# Minibinder mutations at a DUF4362 interface

The target is a DUF4362 domain-containing protein from Bacillales.

Target sequence: MKRILFGIILSFFIIAGCQSNDSATQSNDNAIAEVVNKHDDIQNLEALNTFMKRAKINKDDVVNYIEYGVEGQRGVMTLTSKKNNIHVSSSVDEKFVEKYSCEDIAMETENGADNYVLKQCTGDFKGTRDLSFLTVSK

Starting minibinder: SAFMKYMQREMRLLGLKIKLQQNQTEELLEEGKNVKEPKELKRRLKKIQASLEELSENAKKMSDKKLLKEYKEIKKKAREVAKKIEAQ

Every structure and outcome here is a computed view of the interface, and none comes from a laboratory measurement.

## Helix 1 and the target's strands

Binder K17, on helix 1, rests against target V92. Is K17Q likely to hurt the interaction?

Prediction: No, it should help. Q17 keeps the V92 contact and hydrogen-bonds to target Q73, while binder K5, L13 and L20 gain contacts with target D40, Y68 and V92, respectively. A closer fit may explain the gain. This mutant becomes the parent sequence.

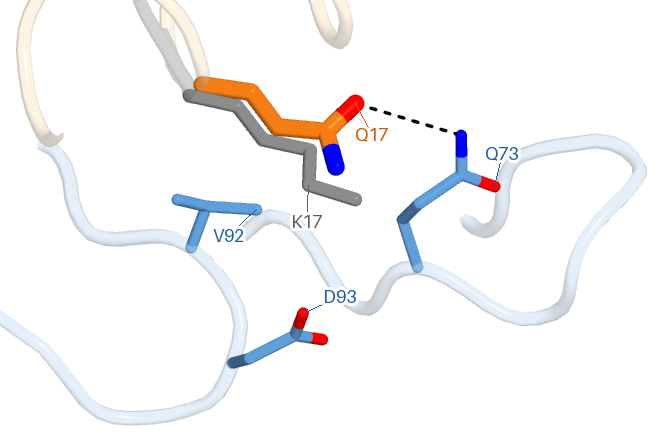
K17Q near target Q73, V92 and D93, with the old side chain gray, the new one orange and target residues blue. Dashes in these pictures mark polar contacts in a single prediction; the discussion ignores those that don't recur across predictions.

Binder K5 touches target D40 and T135 and hydrogen-bonds to S137, Q17 contacts target Q73 and V92, and S51 grazes target E71. Should K5A+Q17K+S51D be carried forward?

Prediction: Yes; it seems to boost binding greatly. A5 only brushes D40, and D51 has no lasting contact. The restored K17 touches V92 and forms a salt bridge with target D93, while binder K75 gains one with E71. These charge pairs may drive the gain, but no single mutation can be credited. This mutant is the new parent sequence.

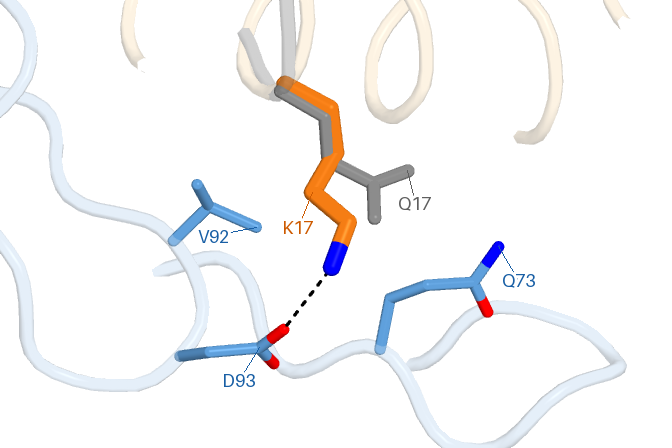
Q17K beside target Q73, V92 and D93.

Binder R12 forms a salt bridge with target E67, lies against F133 and hydrogen-bonds to its backbone. Is R12Q expected to be neutral for binding?

Prediction: No, it is highly detrimental. The mutant cannot be placed reliably on the target. Glutamine is shorter and uncharged, so it probably cannot tie E67 and F133 together as arginine does.

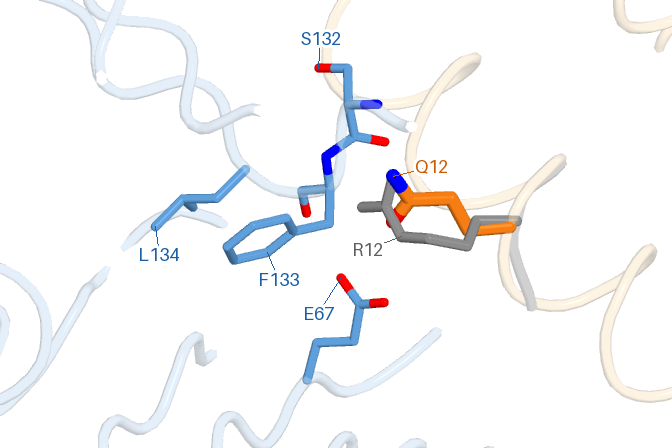
R12Q laid onto the parent's pose, near target E67, S132 and F133.

## Contacts across the three helices

Binder R79, on helix 3, pairs with target E71. Is R79A likely to weaken the interaction?

Prediction: Yes, severely. A79 makes no stable contact, and binder K75 also loses its salt bridge to E71. Leaving this acidic loop residue without either partner is a plausible cause.

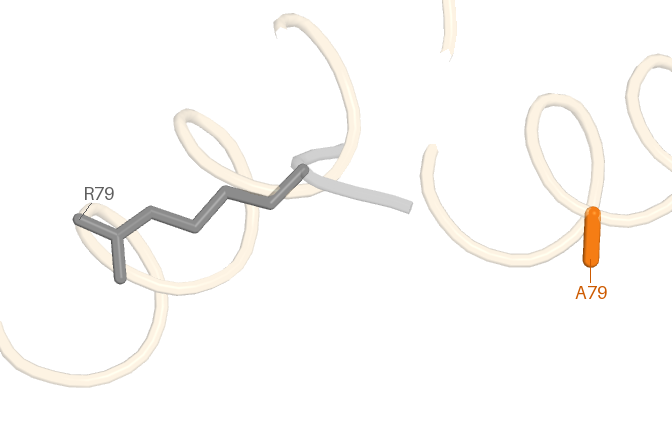
R79A, with the parent binder laid onto the new pose and no target residue close enough to draw.

Binder A5 brushes target D40, while L14 and D51 have no regular partners on the target. Is A5Q+L14F+D51S worth keeping?

Prediction: No; it seems to undermine binding badly. Q5 touches target T135 and hydrogen-bonds to S137, but F14 and S51 do not engage the target. Binder K75 loses target E71, and binder K66 approaches the similarly charged target R129. Poorer electrostatics may outweigh the new hydrogen bond, though the responsible mutation is unclear.

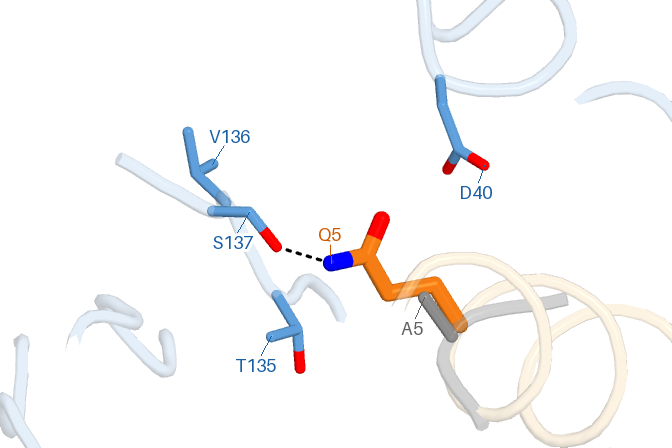
A5Q with target D40, T135 and S137.

Binder A5 grazes target D40, R12 holds target E67 and F133, and K17 contacts target V92 and D93. Is A5E+R12L+K17F likely to be a neutral change?

Prediction: No, it is very harmful. No dependable binding pose emerges. The mutations remove two salt-bridging side chains and add an acid where the parent meets D40. Losing R12 could be enough, given R12Q, but the effects are not separated here.

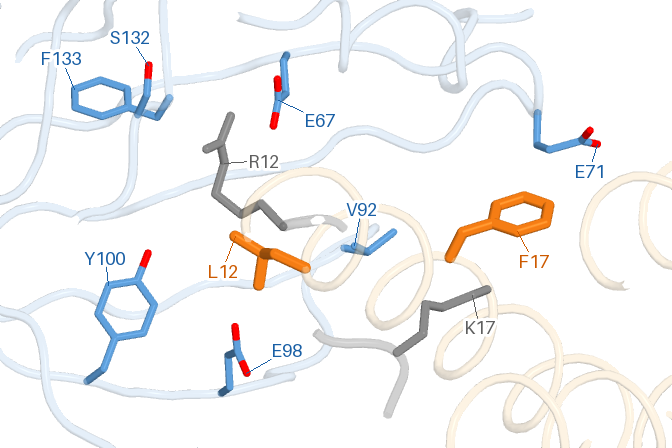
R12L and K17F, with target residues including E67, V92 and F133.

Binder E53, on helix 2, forms a salt bridge with target R129. Would E53R be expected to hurt binding?

Prediction: No, the interaction probably stays about the same. R53 now puts a positive charge near R129. Tolerance of this reversal suggests that the pair contributes little, perhaps because water screens it. The parent sequence is unchanged.

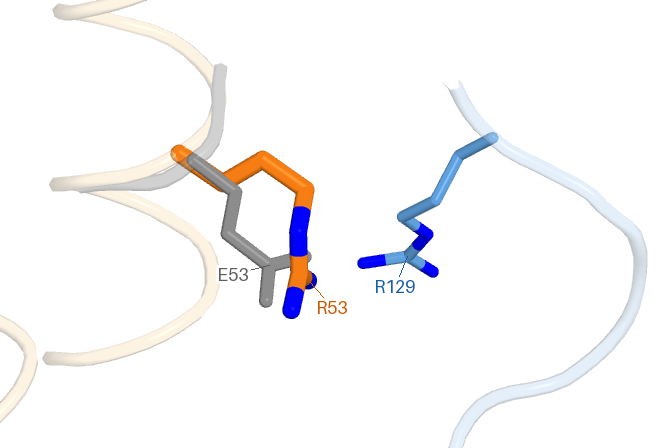
E53R next to target R129.

Should R79F, which replaces a binder arginine paired with target E71, be taken forward?

Prediction: Optional; binding seems essentially unaffected, and the parent sequence stays. F79 has no persistent target contact, but the bridge from binder K75 to E71 survives, unlike in R79A. That bridge may matter more than the one from position 79.

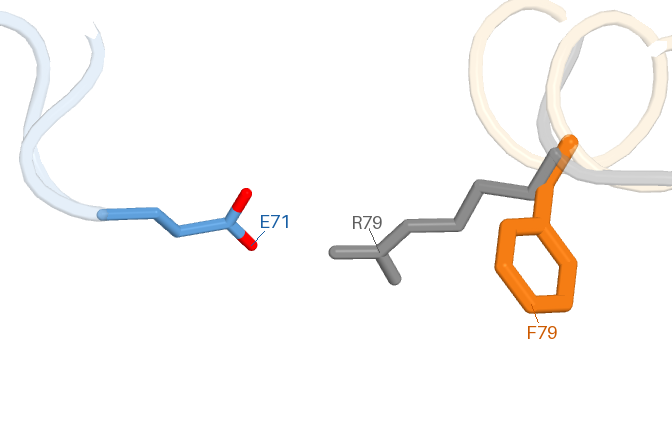
R79F with target E71.

Binder Q24 lightly touches target K95, E53 pairs with target R129, and K60 skims target E110. Is Q24E+E53D+K60N expected to be neutral for binding?

Prediction: Yes, roughly neutral, and it is not adopted. E24 gains a salt bridge to K95, while D53 and N60 have no stable partners. The gain and losses may cancel, or all these contacts may be minor.

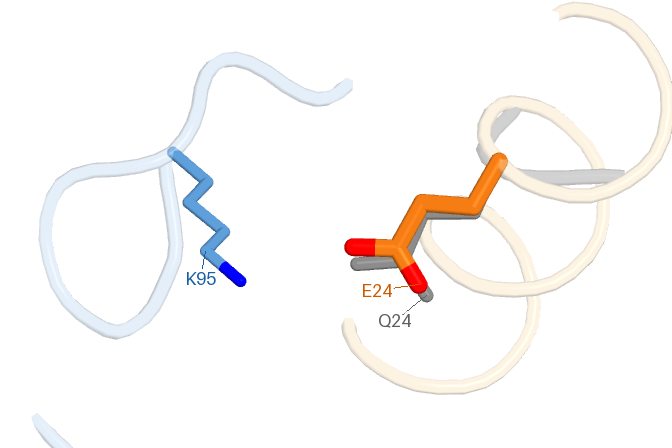
Q24E beside target K95.

## The target's valine patch and E71 loop

Binder L16 sits against target V92 and V97. Is L16E likely to hurt the interaction?

Prediction: Yes, it likely does. E16 still touches both valines and adds a hydrogen bond to target S90, but it lies near target E98. Placing a carboxylate against a hydrophobic patch and beside another acid probably costs more than the bond returns.

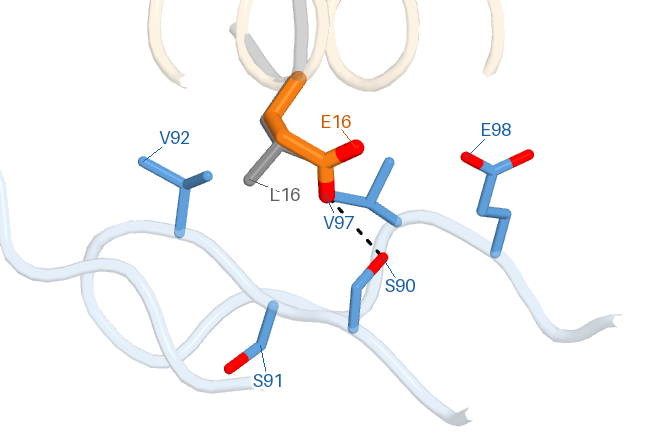
L16E among target S90, V92, V97 and E98.

Binder L16 covers target V92 and V97, K17 contacts target V92 and D93, and L20 leans on target K95. Does L16W+K17Q+L20K merit keeping?

Prediction: No; it seems to undermine binding severely. The binder's placement becomes uncertain. Tryptophan may crowd the valines, and K20 may repel K95. K17Q helps on its own in the starting design, which casts more suspicion on the other two mutations without isolating either.

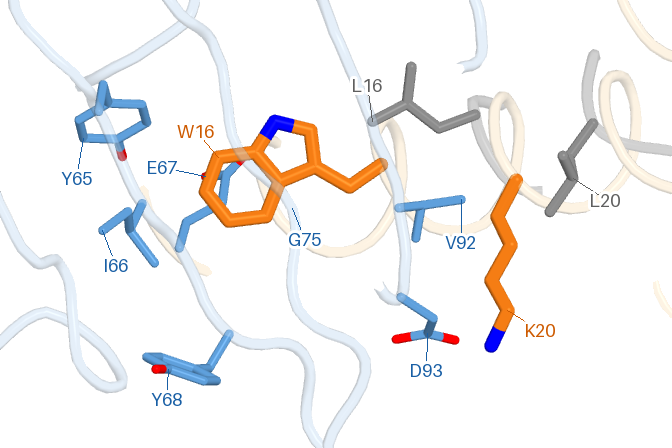
L16W and L20K laid onto the parent's pose, with target residues including E67, Y68, V92 and D93.

R79K keeps the positive charge of the binder residue paired with target E71. Is it likely to be neutral?

Prediction: No, it is strongly detrimental. K79 makes no lasting contact, binder K75 and K17 lose their bridges to target E71 and D93, and binder D51 ends up near the like charge of E71. Since phenylalanine is tolerated here, preserving the surrounding salt bridges appears more important than the charge at position 79.

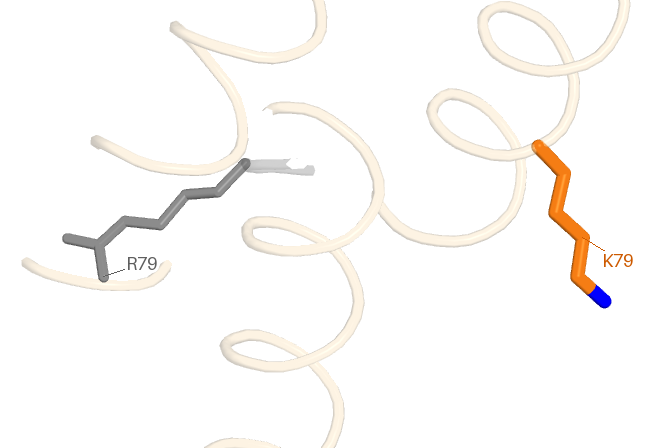
R79K, with the parent binder laid onto the new pose and no target residue within drawing range.

## Around target D40 and the stretch from E67 to G75

Binder A2 grazes target D40, L13 loosely meets target E67, Y68, G69, Q73 and G75, and K83 has no regular target contact. Is A2R+L13F+K83E likely to impair binding?

Prediction: Yes, it probably does. F13 settles more closely against those same residues, while R2 and E83 have no stable partners. However, binder R9 loses target H39 and its hydrogen bond to the Y68 backbone, and binder K17 loses target V92. The larger ring may displace its neighbors, although the other mutations could contribute.

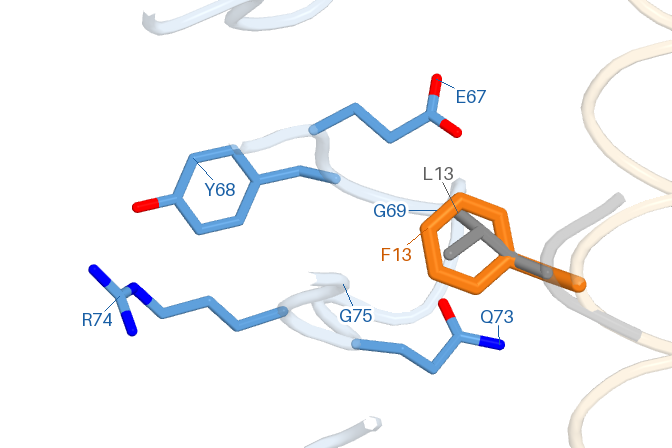
L13F against target E67, Y68, G69, Q73 and G75.

Binder R9 lies against target H39 and E67, forms a salt bridge with D40 and hydrogen-bonds to the Y68 backbone. Should R9L be carried forward?

Prediction: No; it seems to damage binding greatly. The mutant has no convincing position on the target. Leucine offers neither a charge nor a side-chain hydrogen-bond donor, which this polar site probably requires.

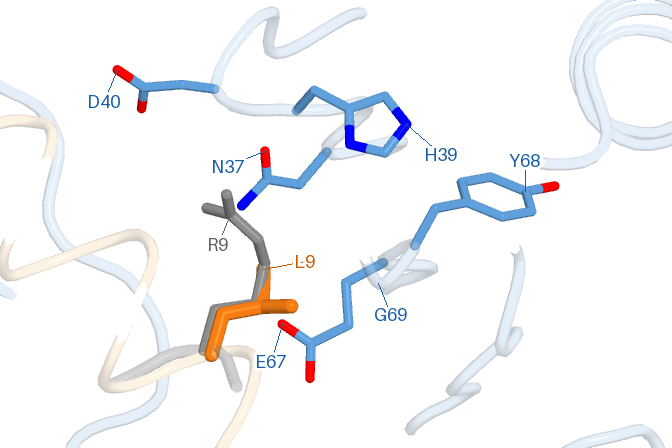
R9L with target H39, D40, E67 and Y68.

Binder A2 brushes target D40, E10 touches target V70 and hydrogen-bonds to its backbone, and R79 pairs with target E71. Is A2L+E10D+R79V expected to be neutral?

Prediction: No, it is markedly harmful. L2 only skims target D40 and S137, while D10 keeps the backbone bond and touches target G69 and V70. V79 does not engage the target, binder K75 loses E71, and binder R9 loses target H39. The resemblance to R79A points toward the lost E71 bridges, without singling out a mutation.

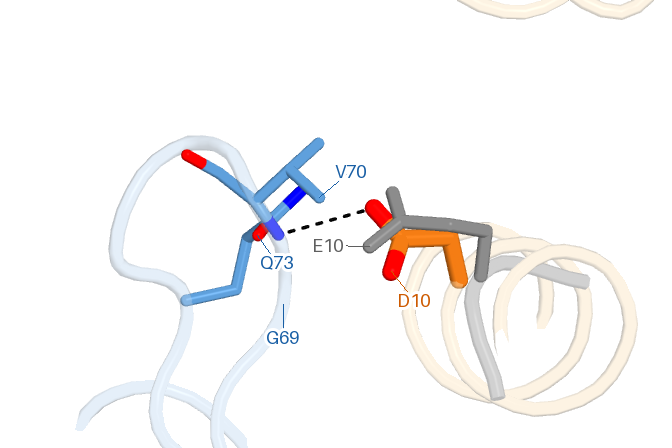
E10D near target G69, V70 and Q73.

Binder Y6 just reaches target V70, R9 engages target H39, D40, E67 and Y68, and R12 holds target E67 and F133. Is Y6F+R9A+R12K likely to hurt the interaction?

Prediction: Yes, by a wide margin. The binder shifts position. F6 rests on V70 and K12 keeps a bridge to E67, but the F133 contacts disappear and A9 has no steady partner. Losing most of both arginines' contacts is the likely cause, though their shares are unknown.

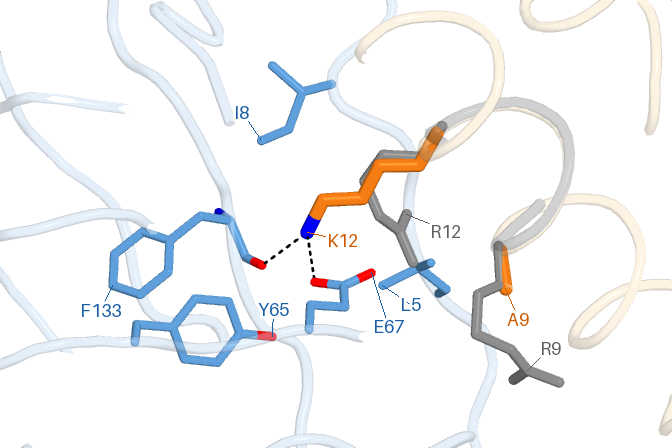
R12K and R9A, with the parent binder laid onto the new pose and target residues including Y65, E67 and F133.

Binder A82, on helix 3, has no consistent contact with the target. Is A82E worth adopting?

Prediction: No; it seems to weaken binding sharply. E82 makes no lasting contact either, yet binder K75 loses its bridge to target E71. The effect appears indirect: the new acid might disturb helix 3 or compete for nearby basic side chains.

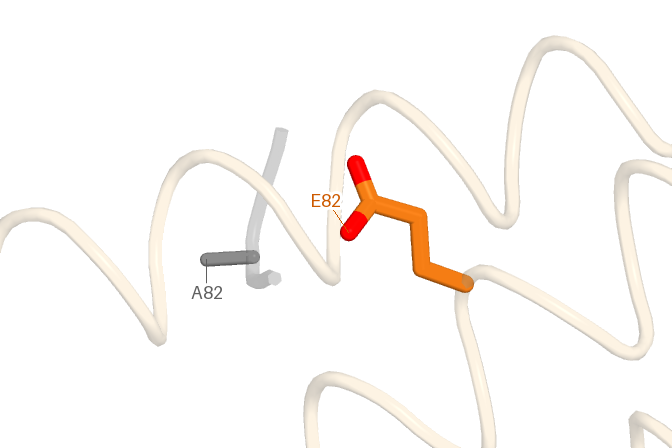
A82E, with the parent binder laid onto the new pose and no target residue near enough to show.

Binder E10 lies against target V70 and hydrogen-bonds to its backbone. Is E10N likely to be neutral as far as binding goes?

Prediction: No, it is highly detrimental. N10 keeps both interactions, binder L13 gains contact with target E67 and Y68, and binder L68 meets target E71. However, binder K75 again loses its bridge to E71. That loss may matter, as the contacts at position 10 do not explain the drop.

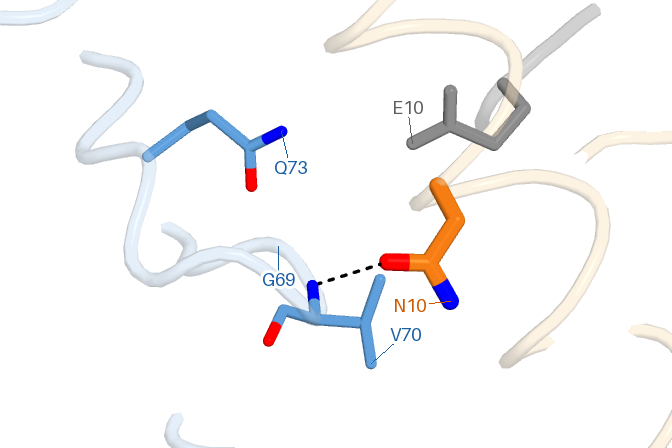
E10N beside target G69, V70 and Q73.

## The whole interface

The best design comes from K17Q followed by K5A+Q17K+S51D. Position 17 returns to lysine, so the net change is K5A+S51D. Its interface is modelled with confidence, and its predicted binding is far better than that of the starting design.

Final sequence: SAFMAYMQREMRLLGLKIKLQQNQTEELLEEGKNVKEPKELKRRLKKIQADLEELSENAKKMSDKKLLKEYKEIKKKAREVAKKIEAQ

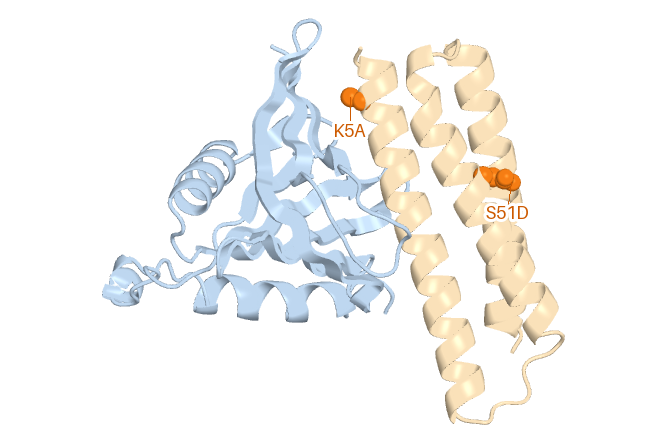
The final complex, with the target pale blue, the binder pale orange and the side chains changed by K5A+S51D as orange spheres.

The predictions favor a binder whose helix 1 presents two arginines: R9 for target D40 and the Y68 backbone, and R12 for target E67 and F133. Every mutant that replaces either fares far worse. They also favor glutamate at binder position 10, against target V70, and leucine at 16, on target V92 and V97. Binder K17 pairs with target D93 in the best design, although glutamine does better there in the starting sequence.

On helix 3, the predictions favor preserving the salt bridge from binder K75 to target E71, whose loss repeatedly accompanies large declines. Arginine or phenylalanine at 79 and alanine at 82 are compatible with it. Binder A5 and D51 are favored together despite having little direct contact with the target, while position 53 tolerates either charge.

The changes to avoid, on these predictions, are acids at binder positions 16 and 82, asparagine at 10, and alanine or lysine at 79. Bulky aromatics at 13 and 16 are also suspect, though they appear only alongside other mutations.